Substitutions in an antibody Fv directed at a histidine kinase domain protein

The target is a signal transduction histidine kinase dimerisation/phosphoacceptor domain-containing protein: MKHEFVNPLKPIGYVEPEVLQHEAAVRLFIGRVATLVDELDSAARTVNADSPATARHLRLVSQQMSAMALTALETWPKGPRRS

The starting Fv is: VH: EVQLVESGGGLVQPGGSLRLSCAASGFEFFPFKMNWVRQAPGKGLEWVGEINHEFRGYTTHYAESVKGRFTISRDDSKNSLYLQMNSLKTEDTAVYYCARGGFLFGYRPELASGLDPWGQGTTVTVSS VL: DIVMTQTPLSLSVTPGQPASISCKSSQSLVDDDGDTLLNWVLQKPGQSPQRLIYEASNRSSGVPDRFSGSGSGTDFTLKISRVEAEDVGVYYCMQGLSLTTFGQGTKLEIK

Here is the predicted structure of the unmutated complex.
Amino acid sequence: MKHEFVNPLKPIGYVEPEVLQHEAAVRLFIGRVATLVDELDSAARTVNADSPATARHLRLVSQQMSAMALTALETWPKGPRRS
Amino acid sequence: EVQLVESGGGLVQPGGSLRLSCAASGFEFFPFKMNWVRQAPGKGLEWVGEINHEFRGYTTHYAESVKGRFTISRDDSKNSLYLQMNSLKTEDTAVYYCARGGFLFGYRPELASGLDPWGQGTTVTVSS
Amino acid sequence: DIVMTQTPLSLSVTPGQPASISCKSSQSLVDDDGDTLLNWVLQKPGQSPQRLIYEASNRSSGVPDRFSGSGSGTDFTLKISRVEAEDVGVYYCMQGLSLTTFGQGTKLEIK
Repeated sequence: MKHEFVNPLKPIGYVEPEVLQHEAAVRLFIGRVATLVDELDSAARTVNADSPATARHLRLVSQQMSAMALTALETWPKGPRRS
Repeated sequence: EVQLVESGGGLVQPGGSLRLSCAASGFEFFPFKMNWVRQAPGKGLEWVGEINHEFRGYTTHYAESVKGRFTISRDDSKNSLYLQMNSLKTEDTAVYYCARGGFLFGYRPELASGLDPWGQGTTVTVSS
Repeated sequence: DIVMTQTPLSLSVTPGQPASISCKSSQSLVDDDGDTLLNWVLQKPGQSPQRLIYEASNRSSGVPDRFSGSGSGTDFTLKISRVEAEDVGVYYCMQGLSLTTFGQGTKLEIK
């Protein structure tokens, strides 16, 4: 095939399926953590007046989950690279 | 190296339209709020608007001076931010910057607060 | 709309001397988590803006320790302990609590 590719294994703009799967997995993980953080923060606001100690604890857990998500974004094992 | 690069500026007549782009690299784009800020010649900085990330529904907010004329959008698959400017006026003449806003989670204060980094800017001139 | 008011609007300083810039907001910049969403930005001549200080008092990476931010609630101050020639430019305070707004800017010049 004389016009299939300049490089038949890596056409311009092609992204390997495993890169797309890796990026989707990271986005899914981040989305799930975001939902949990939102739920924890909402619970903390709801109980704050009646139980400030519980509200502080819920915010601490929320903060720890947020820190884990940031660490994951910065240090997640590199999947296949986009080219 | 975290980087933002604007493009699409130019000369346009009043009433015209122009679309600016901002390409992001060196960081994961999708969990950050993004902003446009402009600076008219010899003037201070003026916030134009923001767009949230997908986890807040891509909601947008605009300065009153541009509301109804400008539309901010983003394409997370291309790590890109856009500003569609319609019904341009001479007072829209400015250097336009994109700037990264806060991370989805408020937990690294250096990522959660303010505008950092800023792009190099692209110049829009609205003149007859 | 949160109005940000800077004073002075212009400052001329002898090298090695201190400088101080005030920023006042029309309402408290403290959010629900107790964080103060006040930032300082510097625009050097011919350059794009760069963040100096976030959350009122934290220096961004690479910012010299002669820069310090302080204040709370509605009254904020940026101080430069010993002004250097490279510090010339326009300094803006900005709030991130509700629909980002900037102060008018303070132009710092060397005498």

The site is helical. Hydrophobic target residues I30, V33, A34, V37, A69, L70 and L73 lie alongside polar S62, Q63 and S66 and charged R27, D38, D41 and R45. Numbering runs sequentially along each chain. All structures and binding outcomes here are computed rather than measured. Each variant is built on and compared with the best design so far, called the template.

The first variant changes heavy-chain L to I at position 104 and Y to T at position 107. L104 rests on target A34, and Y107 on Q63 and S66. Predicted affinity is about level, and the template stays. Both replacements keep those contacts, adding target I30 and A67 respectively, so these branched side chains appear tolerated.

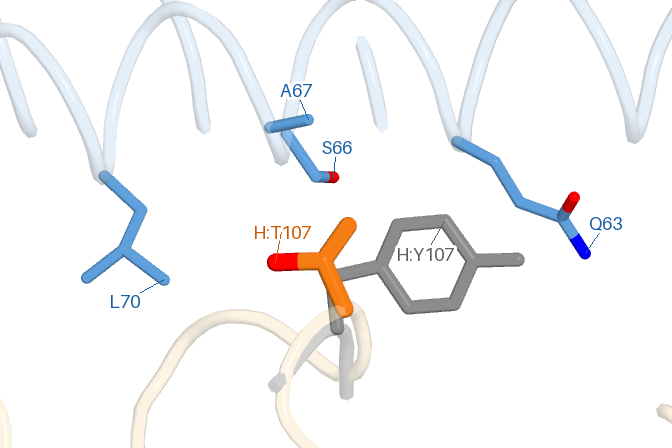
Heavy-chain Y (gray) to T (orange) at position 107, with target Q63, S66 and A67 (blue). In every panel, a dashed line is a polar contact in that particular model; the text follows the consensus of the predictions, so the two can differ.

Heavy-chain E to W at position 54, L to W at position 104 and Y to N at position 107 replace a salt bridge to target R27 and packing against A34, Q63 and S66. Predicted recognition is poorer than in the template. No reliable pose emerges, though lost charge pairing or crowding near A34 could contribute.

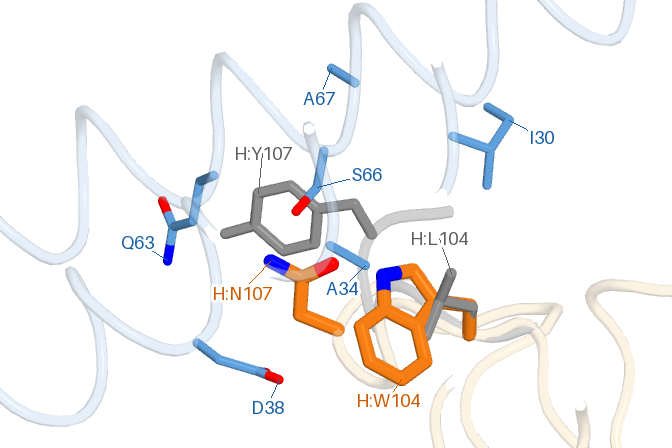
Heavy-chain L to W at position 104 and Y to N at position 107, overlaid on the template pose near target A34 and S66.

Heavy-chain F to L at position 103, F to Y at position 105 and Y to W at position 107 alter CDR-H3. F103 covers target L70 and L73, F105 sits among I30, V33, A34, V37, S66 and A69, and Y107 meets Q63 and S66. Together they undermine the modelled interaction. The pose is uncertain, but a hydroxyl may suit the largely nonpolar surroundings of F105 poorly.

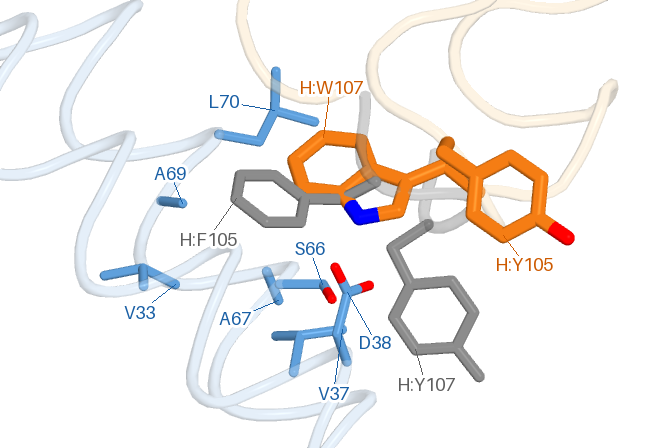
Heavy-chain F to Y at position 105 and Y to W at position 107, overlaid on the template pose near target V33, V37 and S66.

Heavy-chain F to Y at position 55 and L to P at position 104 affect a ring lying on target I30 and G31 and the leucine on A34. The variant is predicted to lower affinity. Its placement is unresolved, and proline may distort CDR-H3.

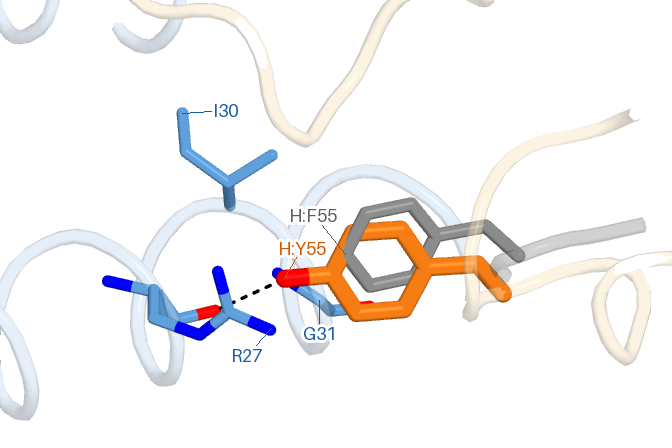
Heavy-chain F to Y at position 55, with target R27, I30 and G31.

Heavy-chain R to K at position 56 and R to Y at position 108 accompany light-chain D to E at position 32. R56 pairs with target D38, R108 lies against L70, and D32 has no stable partner. Predicted affinity rises, and this variant becomes the template. Y108 lies across target S66, A67 and L70 and hydrogen-bonds to the A67 backbone, while the longer E32 forms a salt bridge with R45. Either gain could outweigh K56 only grazing D38.

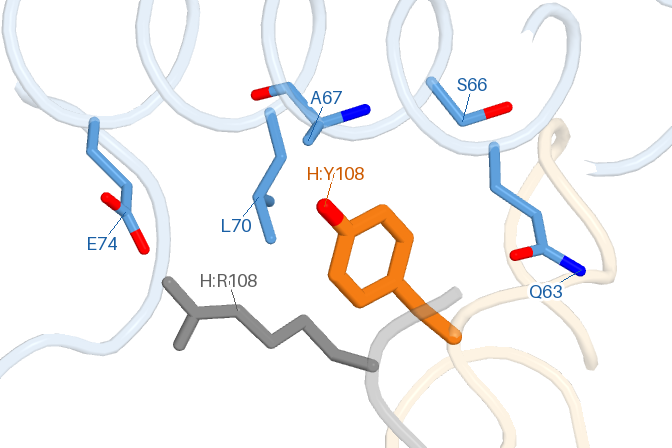
Heavy-chain R to Y at position 108, with target S66, A67 and L70.

Heavy-chain H to P at position 53 and Y to D at position 108 replace a noncontacting histidine and the tyrosine on target S66, A67 and L70. Modelled recognition falls below that of the template. D108 only brushes L70, suggesting a cost from lost packing, although P53 may also disturb CDR-H2.

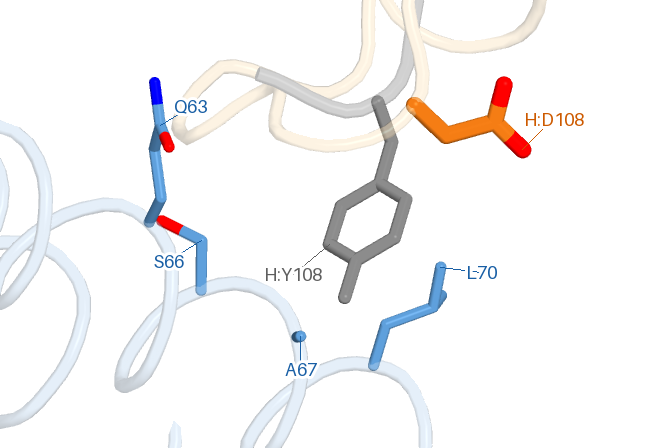
Heavy-chain Y to D at position 108, with target S66, A67 and L70.

Heavy-chain F to Y at position 55, on target I30 and G31, is paired with light-chain G to Y at position 96, which has no steady contact. The predicted interaction is reinforced, and both substitutions enter the template. Y55 keeps the packing and adds a hydrogen bond to the target R27 backbone, a plausible source of the gain, though Y96 could act indirectly. This points to P104 as the likelier liability in the earlier Y55 variant.

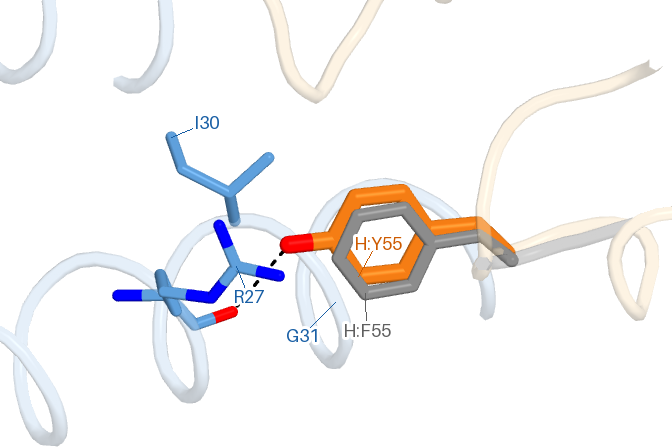
Heavy-chain F to Y at position 55, with target R27, I30 and G31.

Heavy-chain F to Y at position 32 and Y to D at position 108 change a noncontacting ring and one engaging target S66, A67 and L70. The pair is computed to be affinity-lowering. Neither new residue holds the target, and heavy-chain Y107 loses a hydrogen bond it makes to target D41 in the template. Removing the Y108 ring may therefore unsettle its neighbor.

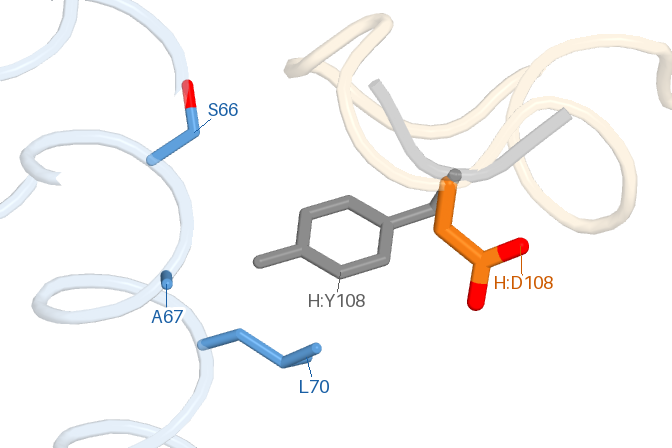
Heavy-chain Y to D at position 108, with target S66, A67 and L70.

Heavy-chain F to S at position 105 and Y to M at position 107 replace the ring among target V33, A34 and V37 and the tyrosine bonded to D41 and S62. Predicted affinity drops sharply. There is no dependable pose, but serine probably cannot fill the hydrophobic space, and methionine lacks the hydroxyl.

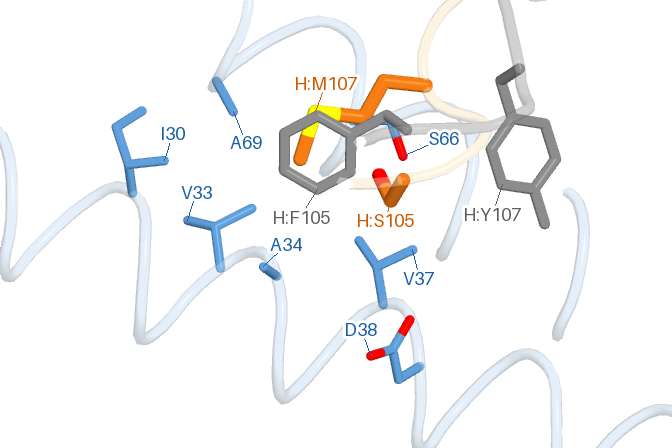
Heavy-chain F to S at position 105 and Y to M at position 107, with target V33, V37 and S66.

Heavy-chain P to G at position 31 and Y to H at position 55 alter a marginal contact with target L73 and the ring at R27, I30 and G31. Recognition is expected to be poorer than in the template. G31 makes no lasting contact, and H55 shifts to target A34 and T35, hydrogen-bonding to D38. These contacts apparently fail to compensate, and glycine may loosen CDR-H1.

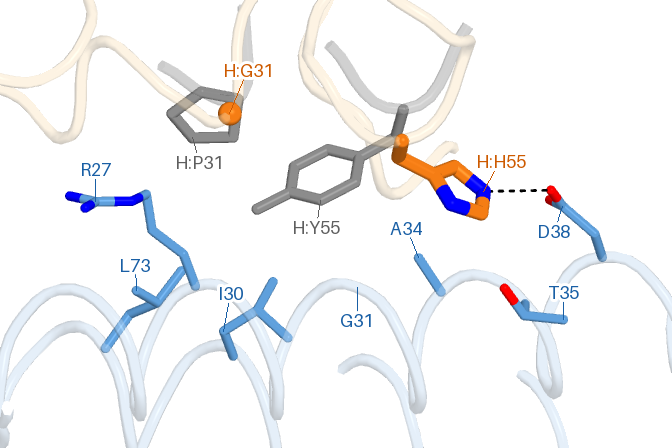
Heavy-chain P to G at position 31 and Y to H at position 55, with target I30, D38 and L73.

Heavy-chain Y to R at position 58 and F to I at position 105 accompany light-chain D to N at position 33. Y58 grazes target R27, F105 occupies the hydrophobic patch, and D33 pairs with R45. These substitutions severely undermine the computed interaction. R58 has no stable partner, I105 retains only target A34 and S66, and N33 offers R45 a hydrogen bond in place of a salt bridge. Reduced packing and lost charge probably both matter.

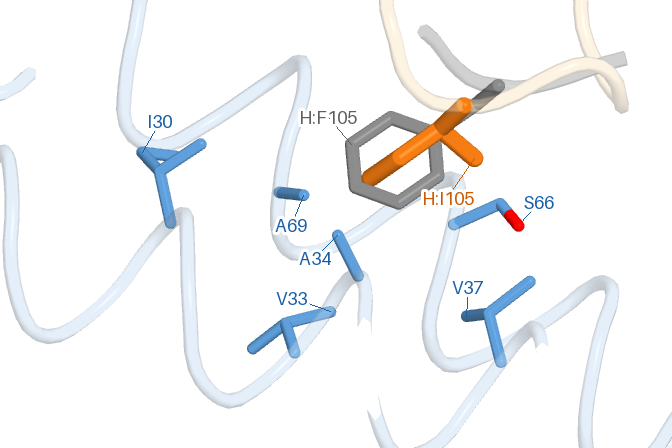
Heavy-chain F to I at position 105, with target V33, A34, V37 and S66.

Heavy-chain P to L at position 31 and G to K at position 106 change the proline skimming target L73 and a noncontacting glycine. The variant is predicted to enhance affinity and becomes the template. L31 lightly touches target I30 and L73, and heavy-chain F105 gains L70. However, K106 approaches the like-charged target R45, and heavy-chain Y108 loses its bond to A67. The contacts do not explain the improvement.

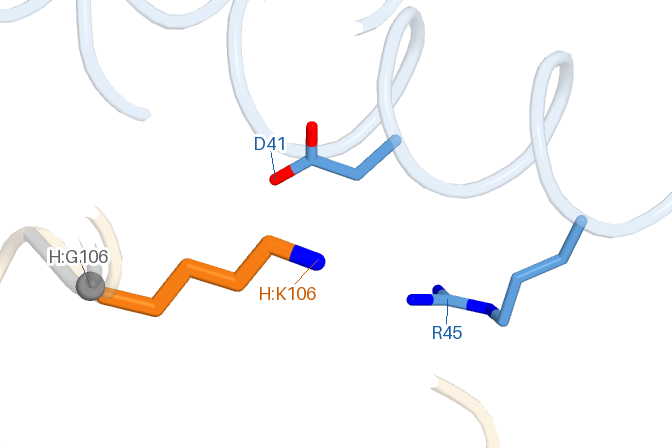
Heavy-chain G to K at position 106, with target D41 and R45.

Heavy-chain E to D at position 54 and Y to L at position 108 modify the partners of target R27 and L70. Predicted affinity goes down. L108 still meets L70, but D54 loses the salt bridge, probably because it is too short. Heavy-chain Y107 also releases target D41.

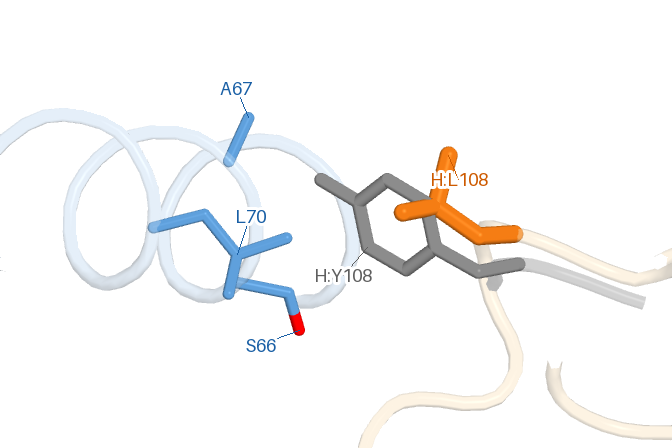
Heavy-chain Y to L at position 108, with target S66, A67 and L70.

Heavy-chain G to P at position 102, L to I at position 104 and Y to D at position 108 replace a noncontacting glycine and the partners of target A34 and L70. Modelled recognition is weaker than in the template. I104 only skims target I30 and A34, while P102 and D108 make no steady contact. Since I104 was tolerated earlier, the aspartate or proline is the likelier cause.

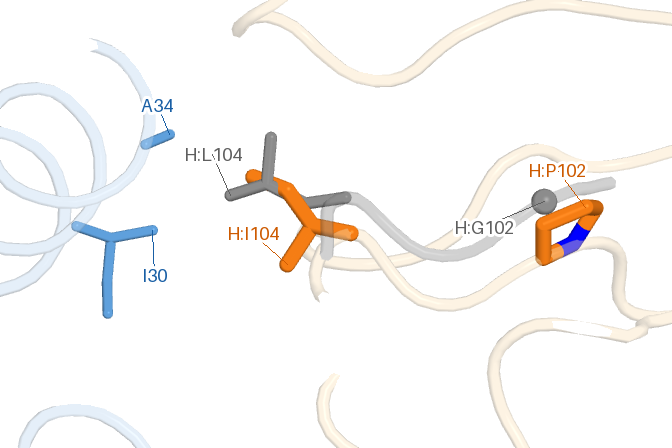
Heavy-chain G to P at position 102 and L to I at position 104, with target I30 and A34.

Heavy-chain F to Y at position 30 and Y to F at position 55, both at target R27, accompany light-chain D to Y at position 33, opposite R45. The predicted interaction is greatly weakened. Y30 and F55 preserve their packing, but the bond to the R27 backbone disappears. Y33 hydrogen-bonds to target R45 and touches R59, giving up the salt bridge. The two polar losses may account for the decline.

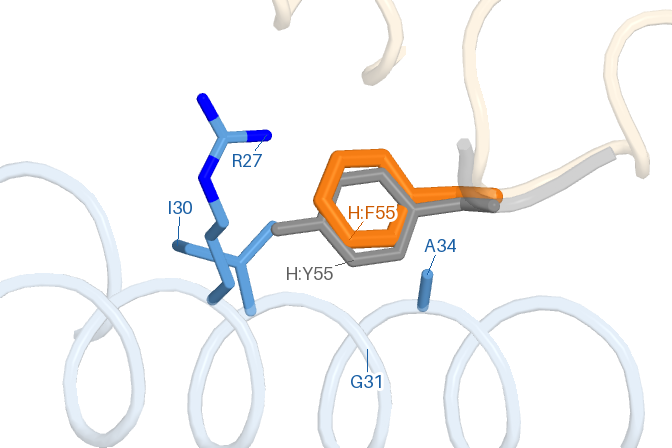
Heavy-chain Y to F at position 55, with target R27, I30 and G31.

Heavy-chain E to Y at position 54 and F to H at position 105 replace the acid paired with target R27 and the ring in the hydrophobic patch. The variant is computed to be strongly affinity-lowering. No pose is well defined, but losing the charge and placing a polar ring among nonpolar residues are plausible causes.

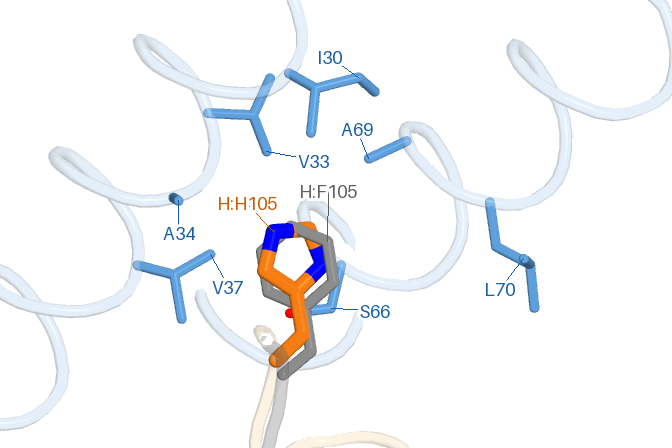
Heavy-chain F to H at position 105, with target V33, V37, A69 and L70.

The best design carries heavy-chain L31, Y55, K56, K106 and Y108 with light-chain E32 and Y96. It is predicted to bind far better than the start, with moderate confidence in its interface: VH: EVQLVESGGGLVQPGGSLRLSCAASGFEFFLFKMNWVRQAPGKGLEWVGEINHEYKGYTTHYAESVKGRFTISRDDSKNSLYLQMNSLKTEDTAVYYCARGGFLFKYYPELASGLDPWGQGTTVTVSS VL: DIVMTQTPLSLSVTPGQPASISCKSSQSLVDEDGDTLLNWVLQKPGQSPQRLIYEASNRSSGVPDRFSGSGSGTDFTLKISRVEAEDVGVYYCMQYLSLTTFGQGTKLEIK

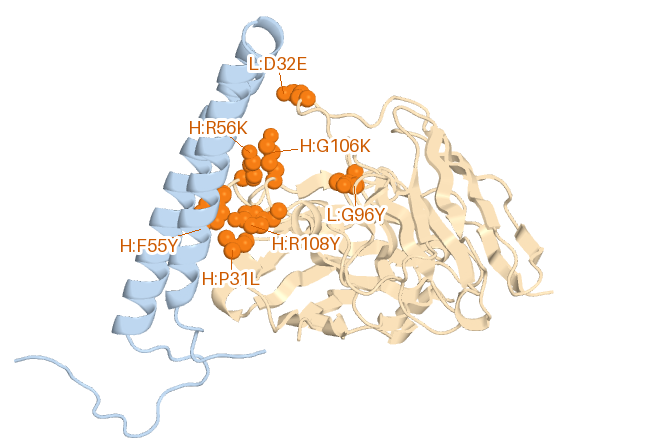
The final complex, with the target pale blue, the Fv pale orange and side chains differing from the start as orange spheres.

The predictions favor a hydrophobic center with polar partners around it, although no substitution is tested alone. On the heavy chain, they favor phenylalanine at 105 against target V33, A34, V37 and A69, supported by F103 and an aliphatic residue at 104. Tyrosine suits heavy-chain position 55 at the target R27 backbone, 107 at D41 and S62, and 108 on L70. The preferred charges are heavy-chain E54 opposite target R27, a basic residue at heavy-chain 56 opposite D38, and light-chain E32 and D33 opposite R45. The predictions disfavor variants with smaller or more polar residues at heavy-chain 105, aspartate at 108 or proline at 53, 102 or 104, and those that give up the salt bridges of heavy-chain E54 or light-chain D33.